Antibody variants against an ArsR/SmtB family metalloregulator

The target is an ArsR/SmtB family transcription factor from Pseudomonadota, one of a group of bacterial regulators known for sensing metals. The site spans a helix near its N-terminus, another toward its C-terminus, and neighboring strands and loops.

Target sequence: MATRAQQREQSAADALAALGNRTRLRVFKLLVRAGPQGTNIGTIQRLLGVPATTLGHHLGTLAAAGLVSQDRRGREVICTANFKAIGEVLAYVKEECCAGVTFDEGSRAA

Starting antibody Fv: VH: QVQLVQSGAEVKKPGASVKVSCKAFGYTFTSHAMHWVRQAPGQGLEWVGWIFIGYGFINYAQKFQGRVTMTRDTSISTAYMELSRLRSDDTAVYYCARDPFSGLGLDIWGQGTMVTVSS VL: DIQMTQSPSSVSASVGDRVTIACRASESIRNKLNWYQQRPGKAPQLLIYAASNLESGVPSRFSGSGSGTDFTLTINSLQPEDFATYYCQQIYMLTATFGGGTKLEIK

In silico complex, binder last:
Amino acid sequence: MATRAQQREQSAADALAALGNRTRLRVFKLLVRAGPQGTNIGTIQRLLGVPATTLGHHLGTLAAAGLVSQDRRGREVICTANFKAIGEVLAYVKEECCAGVTFDEGSRAA
Amino acid sequence: QVQLVQSGAEVKKPGASVKVSCKAFGYTFTSHAMHWVRQAPGQGLEWVGWIFIGYGFINYAQKFQGRVTMTRDTSISTAYMELSRLRSDDTAVYYCARDPFSGLGLDIWGQGTMVTVSS
Amino acid sequence: DIQMTQSPSSVSASVGDRVTIACRASESIRNKLNWYQQRPGKAPQLLIYAASNLESGVPSRFSGSGSGTDFTLTINSLQPEDFATYYCQQIYMLTATFGGGTKLEIK
């Protein structure tokens, strides 16, 4: 069973991997700009000029990493960025900035 | 050690506002979301909303939209929840709780702040 | 918002009994389901996160299971300190909602 720290690290790694694609980054940034209300898939497709099948794949990858949700609301699907998740990932990467890397006799085995 | 310490009990009249504070100790305040959860006497837990401290992202429960404001002061590691236009059914204990990371639960809770709204 | 339905609303049991509490989400929340224990007059305490992971210091007689929409909390061999109210909570994406709670009372 993974520890909390290991689960946090894994989630951050998965999110960064999902964002490591130019199209997925553009999709994610559009959803960030759309805000908490999100927008429908058709709007994303039109604004970014991405074919429907390609967009579906990219949204799936982002959703699997916990960065995007897709909710059916009536006849349309609304996509929303997970603002909390991205904040957590960025904070994880930034934590202990500039604290230095030292070798300590007392923590050598660790 | 990690802990959250809340401001003291409040007694308010209907129509007033209340601002509850939650001071964080022992962890990087800006790395996490803070939730606010309330509990009316004899009732269950009710989520009010969260604020991600570092970037100020906010989401309120729809029930409280327009009446609640969540803020923070990172220089003193303190989160705030203000509830306006109080009514008697806002009488509850208000908790702050740390969200260390999505899916890992609310692991540290404040002691609670009783807010009583009465004529 | 995602609705969380918790059952039963109360249960009476004896020390040593096995108790199971159910929680159902109105839509899939994957494994983003947490369980809390609240003793009278105290703040809630996290018991289980991500459906099945025990929080540090929680006795192994507690266990959680489920995914998607249906989740359970099981307490094997109840102890006197386990008589409390239990809440499930989804924390899937941008919202967090609690179940209505289950009061576990000594018979």

Residues are numbered sequentially along each chain, without an antibody numbering scheme. Every structure and outcome here is computed, and none has been checked by experiment. Each design is compared with the parent sequence, meaning the best one so far.

Does the design with heavy-chain F101G and S102F still hold onto the target as well as before? Yes, and it is predicted to hold far better, so both substitutions enter the parent sequence. In effect, the aromatic ring moves one step along CDR-H3. Phe101 lay against target Arg8, Ser11 and Glu88, while Phe102 covers these plus Ala12 and Val89. Ser102's side-chain hydrogen bond to Glu88 goes, but the backbone one stays. The ring probably fits better between the helices, though the glycine may also contribute.

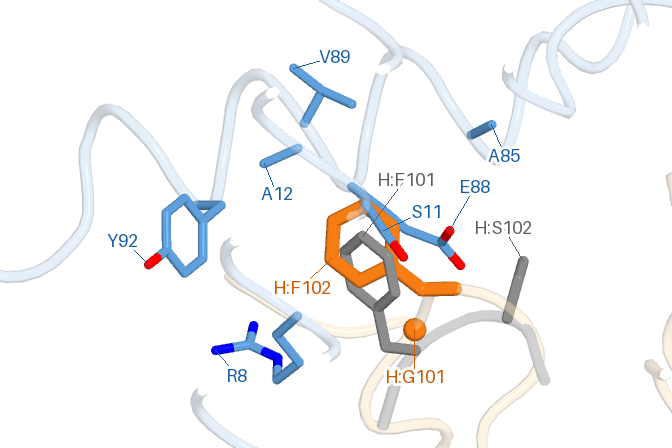
Heavy-chain F101G and S102F near target Arg8, Ser11, Ala12, Glu88 and Val89, with old side chains gray, new ones orange and target residues blue. In every panel, a dashed line is a polar contact in that particular model; the text counts only contacts that most of the models share.

Is heavy-chain L104G something I'd regret ordering? No, it improves predicted binding and is carried forward. This CDR-H3 leucine rested on target Gln7 and Arg8, whereas glycine keeps only the backbone hydrogen bond to Arg4. Losing contacts doesn't explain a gain, but glycine may let the loop settle with less strain.

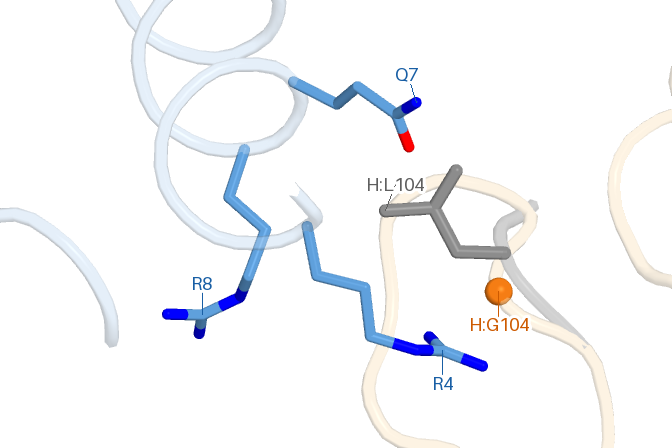
Heavy-chain L104G beside target Arg4, Gln7 and Arg8.

True or false: with heavy-chain P100Y, the antibody no longer binds as well as the parent sequence. False; modelled binding is about the same, and the parent stays. Pro100 in CDR-H3 only grazes target Arg4 and Arg8, while tyrosine lies against both. Aromatic rings often pair well with arginine, but here the added contact brings no clear benefit.

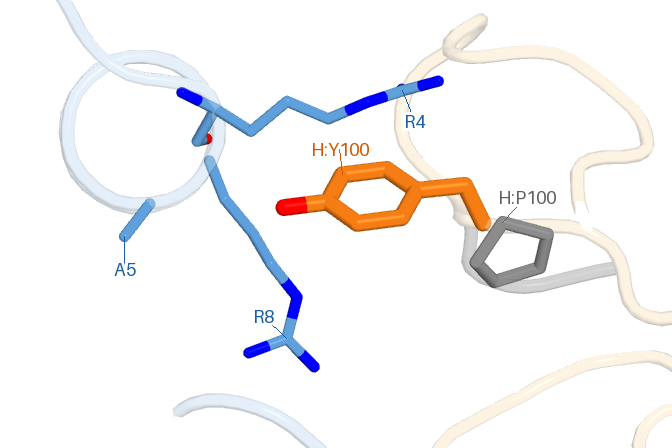
Heavy-chain P100Y beside target Arg4, Ala5 and Arg8.

Could heavy-chain Y55I weaken the interaction? Yes, it is predicted to. Tyr55 in CDR-H2 covers target Gly87 and Leu90, and isoleucine merely brushes Gly87. A glycine leaves a flat patch on a helix, which probably suits a broad ring better than a short, branched side chain.

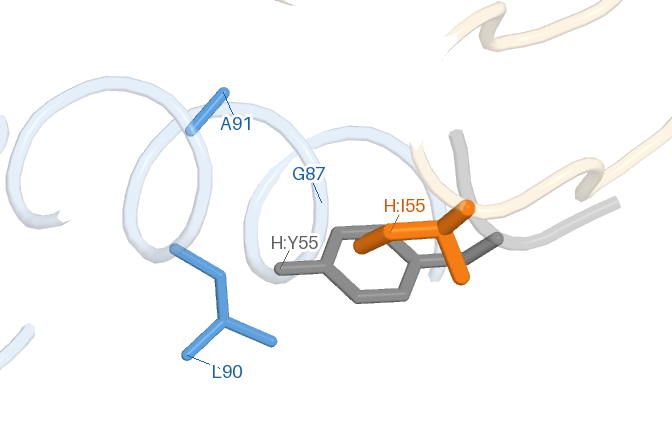
Heavy-chain Y55I near target Gly87, Leu90 and Ala91.

Does the light-chain E55P design hold on as well as its parent? No, its predicted binding is far worse. Glu55 in CDR-L2 forms a salt bridge with target Arg4. Proline removes the charge and constrains the backbone, and either could matter. The variant cannot be placed reliably on the target, so its contacts are unknown.

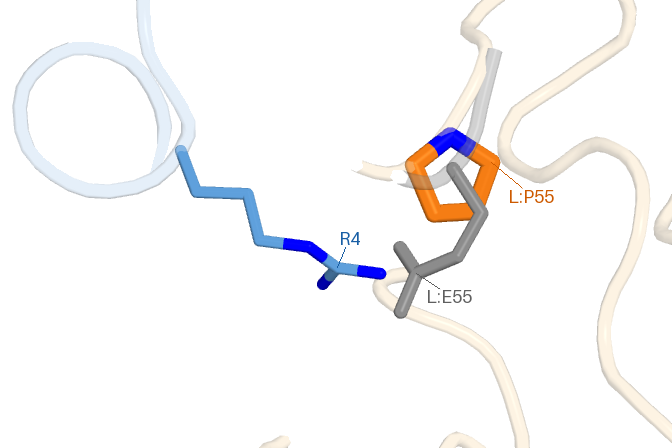
Light-chain E55P, laid onto the parent's pose, near target Arg4.

Would I regret ordering light-chain M93L? Probably; computed binding gets worse. Met93 in CDR-L3 lies along target Val68, Ser69 and Asn82. Leucine keeps Ser69 and picks up Gly66 but loses the others, and neighboring light-chain Leu94 leaves target Phe83. Methionine's longer, flexible chain seems to follow this surface better.

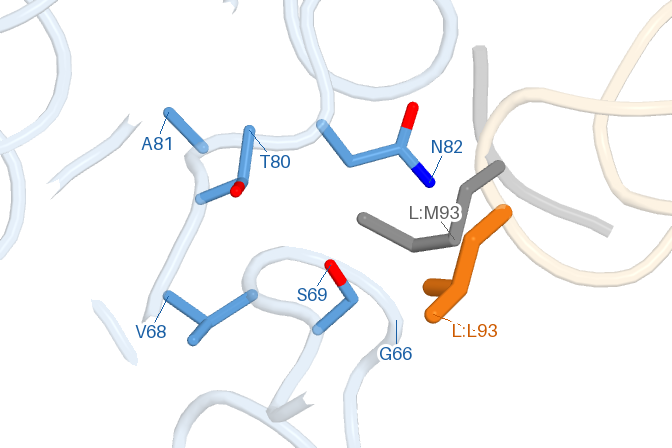
Light-chain M93L among target Gly66, Val68, Ser69 and Asn82.

True or false: with heavy-chain Y55F and F102S, binding falls below the parent's. True, and by a large predicted margin. Phe55 keeps the tyrosine's contacts with target Gly87 and Leu90. Ser102 retains the backbone hydrogen bond to target Glu88 but gives up the ring's packing against Arg8, Ser11, Ala12, Glu88, Val89 and Tyr92. That loss is the likelier cause, although this design doesn't separate the two substitutions.

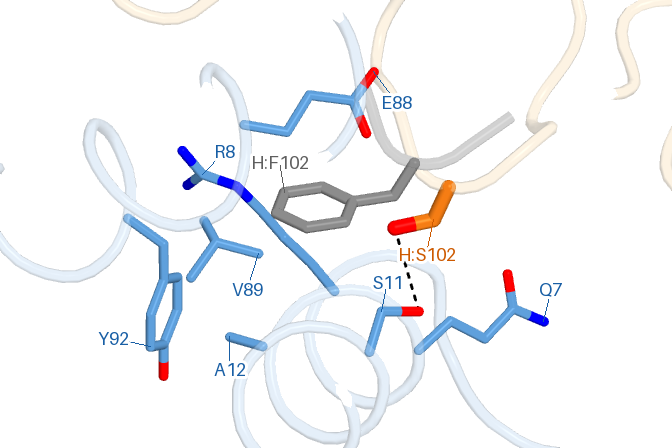
Heavy-chain F102S among target Arg8, Ser11, Ala12, Glu88, Val89 and Tyr92.

Could light-chain L94I weaken the interaction? Unlikely; it is expected to stay similar, and the parent keeps leucine. Both isomers sit against target Pro36, Asn82 and Phe83, so this CDR-L3 position appears to tolerate a change in branching.

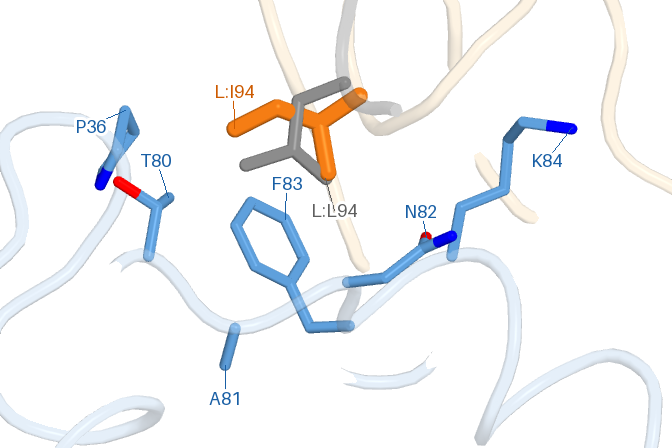
Light-chain L94I beside target Pro36, Asn82 and Phe83.

With heavy-chain H32Y and F102S, does the antibody hold on as well as before? No, it is predicted to hold far less well, and no dependable pose emerges. His32 in CDR-H1 has no stable target contact, whereas Phe102 bridges both helices. Suspicion again falls on losing that ring, though Tyr32 may disturb its own loop.

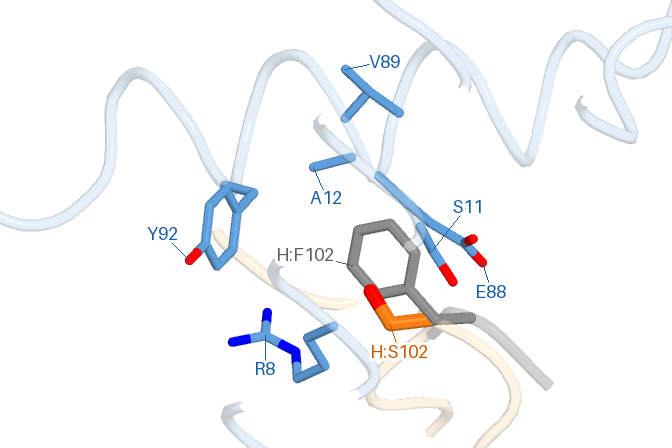
Heavy-chain F102S, laid onto the parent's pose, near target Arg8, Ser11, Glu88 and Tyr92.

Is heavy-chain F52Y a substitution I'd regret? Probably; predicted binding drops. Phe52 in CDR-H2 rests on target Gly87, Glu88 and Ala91. Tyrosine adds a hydrogen bond to the Gly87 backbone but loses Ala91, and heavy-chain Trp50 comes away from target Phe83. The new bond may not repay the cost of stripping water from the hydroxyl and shifting nearby rings.

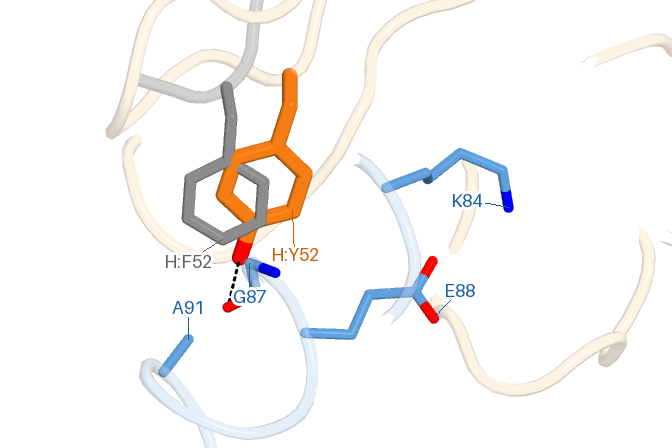
Heavy-chain F52Y beside target Gly87, Glu88 and Ala91.

True or false: heavy-chain Y55R and I58Q with light-chain L94W bind less well than the parent sequence. True; modelled binding is much weaker. Trp94 keeps leucine's contacts and adds packing and a backbone hydrogen bond at target Ala81. However, Arg55 hardly reaches target Leu90 and leaves Gly87 uncovered, while Gln58 in CDR-H2 loses a faint contact with target Phe83. Removing the ring at 55 plausibly hurts, but the blame may be shared.

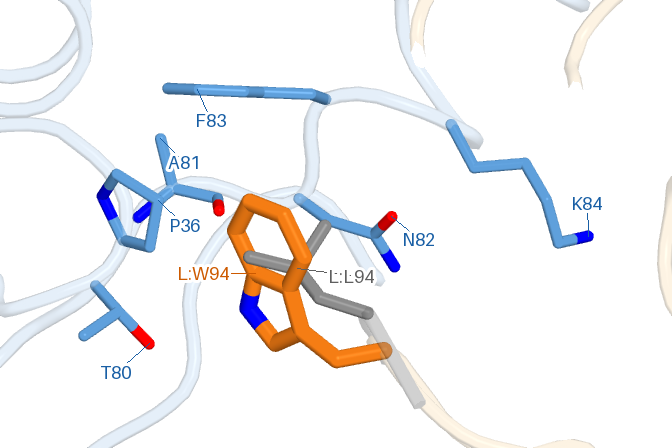
Light-chain L94W among target Pro36, Ala81, Asn82 and Phe83.

Could heavy-chain S31G, F57Y and D99L weaken the interaction? Yes, the predicted loss is large, with no trustworthy pose to inspect. In the parent, Ser31 skims target Ala91, Phe57 leans on Phe83, and Asp99 in CDR-H3 forms a salt bridge with Lys84. Leucine would remove a possible repulsion from target Glu88 but leave the lysine without its partner. That is a plausible cause, though it isn't isolated.

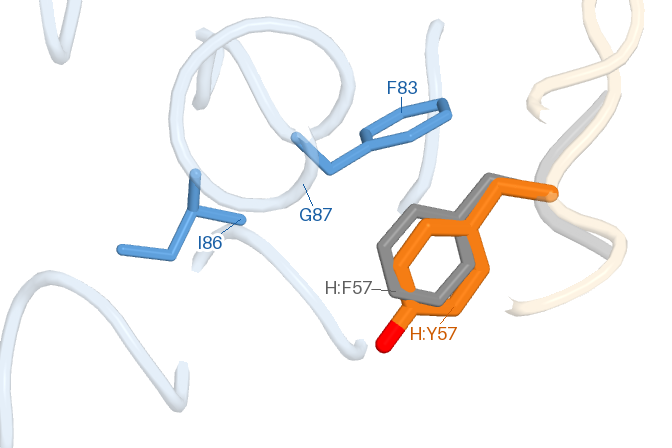
Heavy-chain F57Y, laid onto the parent's pose, near target Phe83, Ile86 and Gly87.

Does the light-chain N-for-Y swap Y49N keep the same hold on the target? No, the computed hold is weaker. This framework tyrosine lies against target Arg4, while asparagine only glances off Arg4 and Gln7. Light-chain Asn53 also loses its hydrogen bond to Gln7, and heavy-chain Phe102 its contact with target Tyr92. The ring probably helps seat the N-terminal helix.

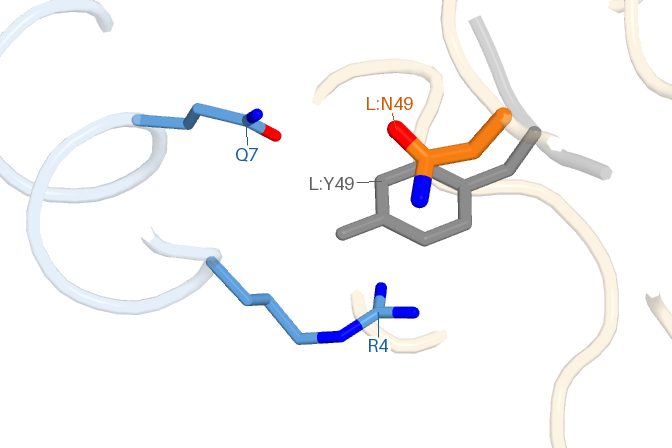
Light-chain Y49N beside target Arg4 and Gln7.

Would I regret ordering heavy-chain G101N with light-chain R30I? Probably; predicted binding gets far worse, and the pose is uncertain. Arg30 in CDR-L1 donates hydrogen bonds to the backbone of target Ala63 and Ala64, which isoleucine's side chain cannot do. Gly101 scarcely meets target Glu88, but asparagine might crowd the loop beside Phe102. Either change could be responsible.

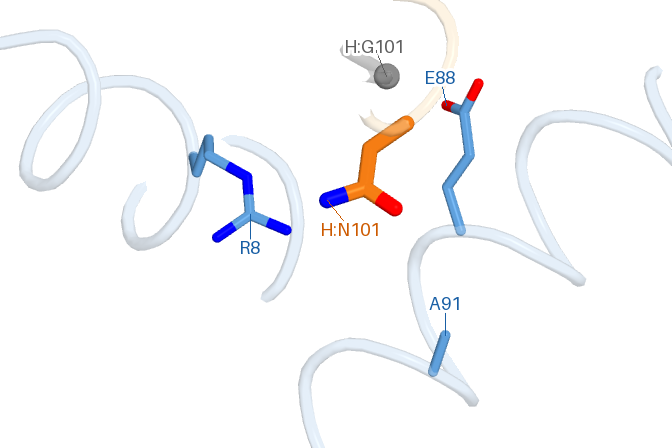
Heavy-chain G101N, laid onto the parent's pose, near target Arg8, Glu88 and Ala91.

True or false: with heavy-chain S31F, N59W and P100Y, the antibody no longer matches its parent. False; it is predicted to bind better, and all three join the parent sequence. Each replaces a marginal contact with an aromatic surface. Phe31 in CDR-H1 covers target Ala91, Lys94 and Glu95, Trp59 in CDR-H2 meets Pro36 and Thr80, and Tyr100 lies against Arg4 and Arg8. P100Y alone made little difference, so the gain probably involves one or both of the others.

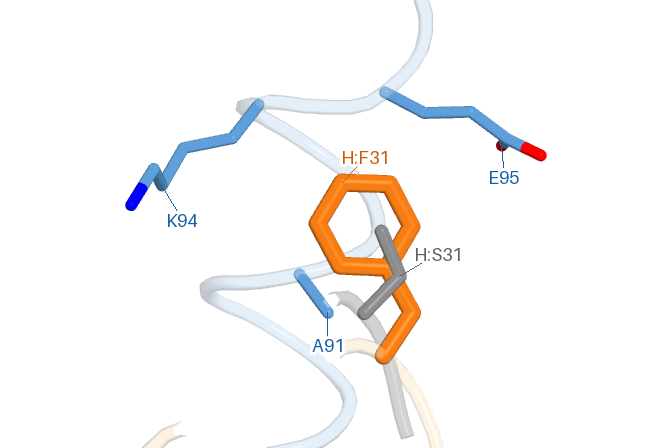
Heavy-chain S31F beside target Ala91, Lys94 and Glu95.

Could heavy-chain F31R and D107N with light-chain E55S weaken the interaction? Yes, they are expected to weaken it greatly. Arg31 gains a salt bridge with target Glu95 but gives up Ala91 and Lys94. Ser55 loses the salt bridge to target Arg4, which position 107 in CDR-H3 only brushes before and after. The new charge pair apparently cannot offset the combined losses.

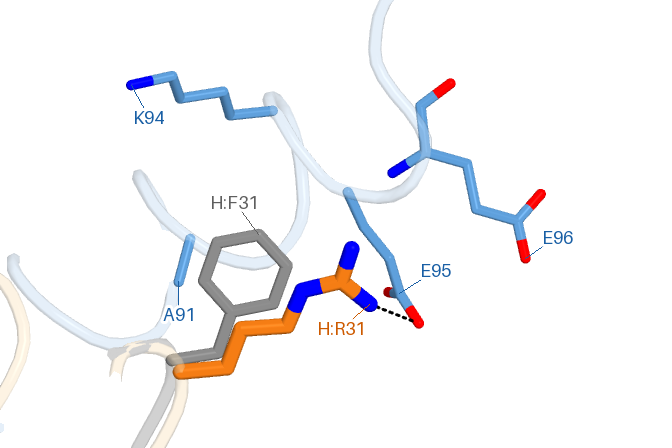
Heavy-chain F31R near target Ala91, Lys94 and Glu95.

Does the design with heavy-chain F102Y and light-chain N53D and E55M hold on as well as before? No, its modelled binding is far weaker. Tyr102 adds hydrogen bonds to the backbone of target Glu88 and Val89 but loses Tyr92, and Asp53 keeps the bond to target Gln7. Met55 touches target Arg4 without pairing with its charge, and light-chain Arg30 loses part of its hold on target Ala63 and Ala64. Heavy-chain Asp107 takes over the Arg4 salt bridge, so a missing charge partner cannot be the whole explanation.

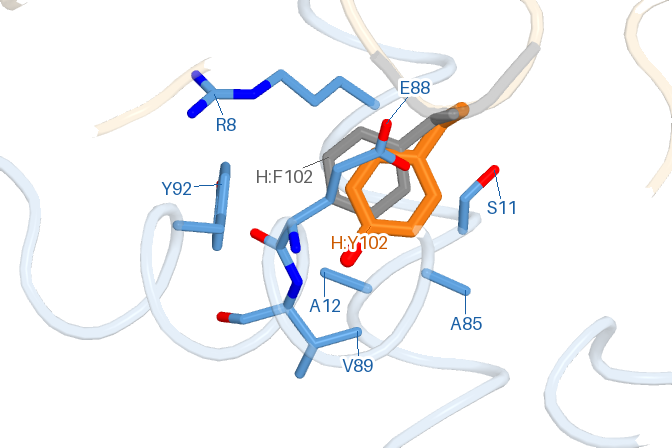
Heavy-chain F102Y among target Arg8, Ser11, Glu88, Val89 and Tyr92.

Is heavy-chain Y55I something I'd regret in the current parent sequence? Probably; predicted binding again gets worse. Tyrosine's packing against target Gly87 and Leu90 gives way to faint contacts with Phe83 and Gly87, and heavy-chain Phe102 loses target Tyr92. The aromatic residues added elsewhere don't seem to make this ring dispensable.

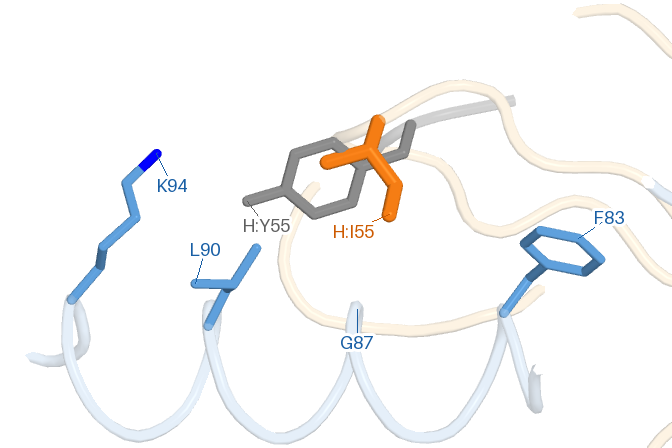
Heavy-chain Y55I near target Phe83, Gly87 and Leu90.

The best design overall carries heavy-chain S31F, N59W, P100Y, F101G, S102F and L104G, with the light chain unchanged. Its interface is modelled with confidence, and it is predicted to bind far better than the start.

Final sequence: VH: QVQLVQSGAEVKKPGASVKVSCKAFGYTFTFHAMHWVRQAPGQGLEWVGWIFIGYGFIWYAQKFQGRVTMTRDTSISTAYMELSRLRSDDTAVYYCARDYGFGGGLDIWGQGTMVTVSS VL: DIQMTQSPSSVSASVGDRVTIACRASESIRNKLNWYQQRPGKAPQLLIYAASNLESGVPSRFSGSGSGTDFTLTINSLQPEDFATYYCQQIYMLTATFGGGTKLEIK

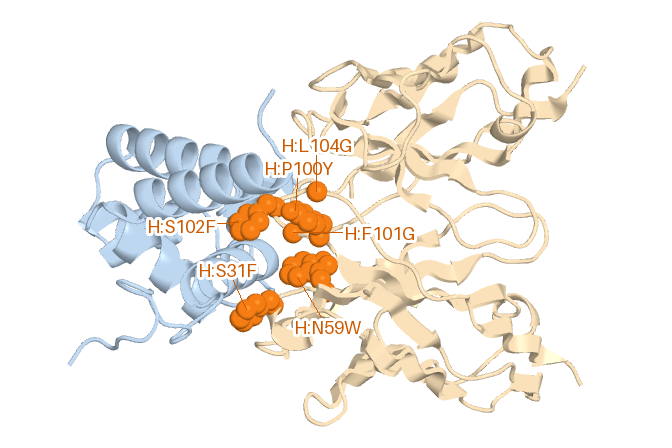
The whole final complex, with the target pale blue, the antibody pale orange and side chains that differ from the start as orange spheres.

For this target, the predictions favor aromatic rings laid across the helices. Heavy-chain Phe102 spans target Arg8, Ser11 and Ala12 on one side and Glu88, Val89 and Tyr92 on the other, in a loop with glycines at 101 and 104. Heavy-chain Phe52 and Tyr55 cover the patch around target Gly87, while Trp50 and Phe57 meet target Phe83. Rings at heavy-chain 31, 59 and 100 are favored as a group.

They also favor acidic partners for two of the target's basic residues: light-chain Glu55, supported by Tyr49, for Arg4, and probably heavy-chain Asp99 for Lys84. Elsewhere in the light chain, they support a flexible methionine at 93, leucine or isoleucine at 94 and, less certainly, a hydrogen-bonding arginine at 30.

The changes they argue against are removing the rings at heavy-chain 55 and 102 or light-chain 49, replacing light-chain Glu55, and adding a hydroxyl to heavy-chain Phe52. Across these designs, a new hydrogen bond or salt bridge is a poor guide to predicted binding when packing is lost along with it.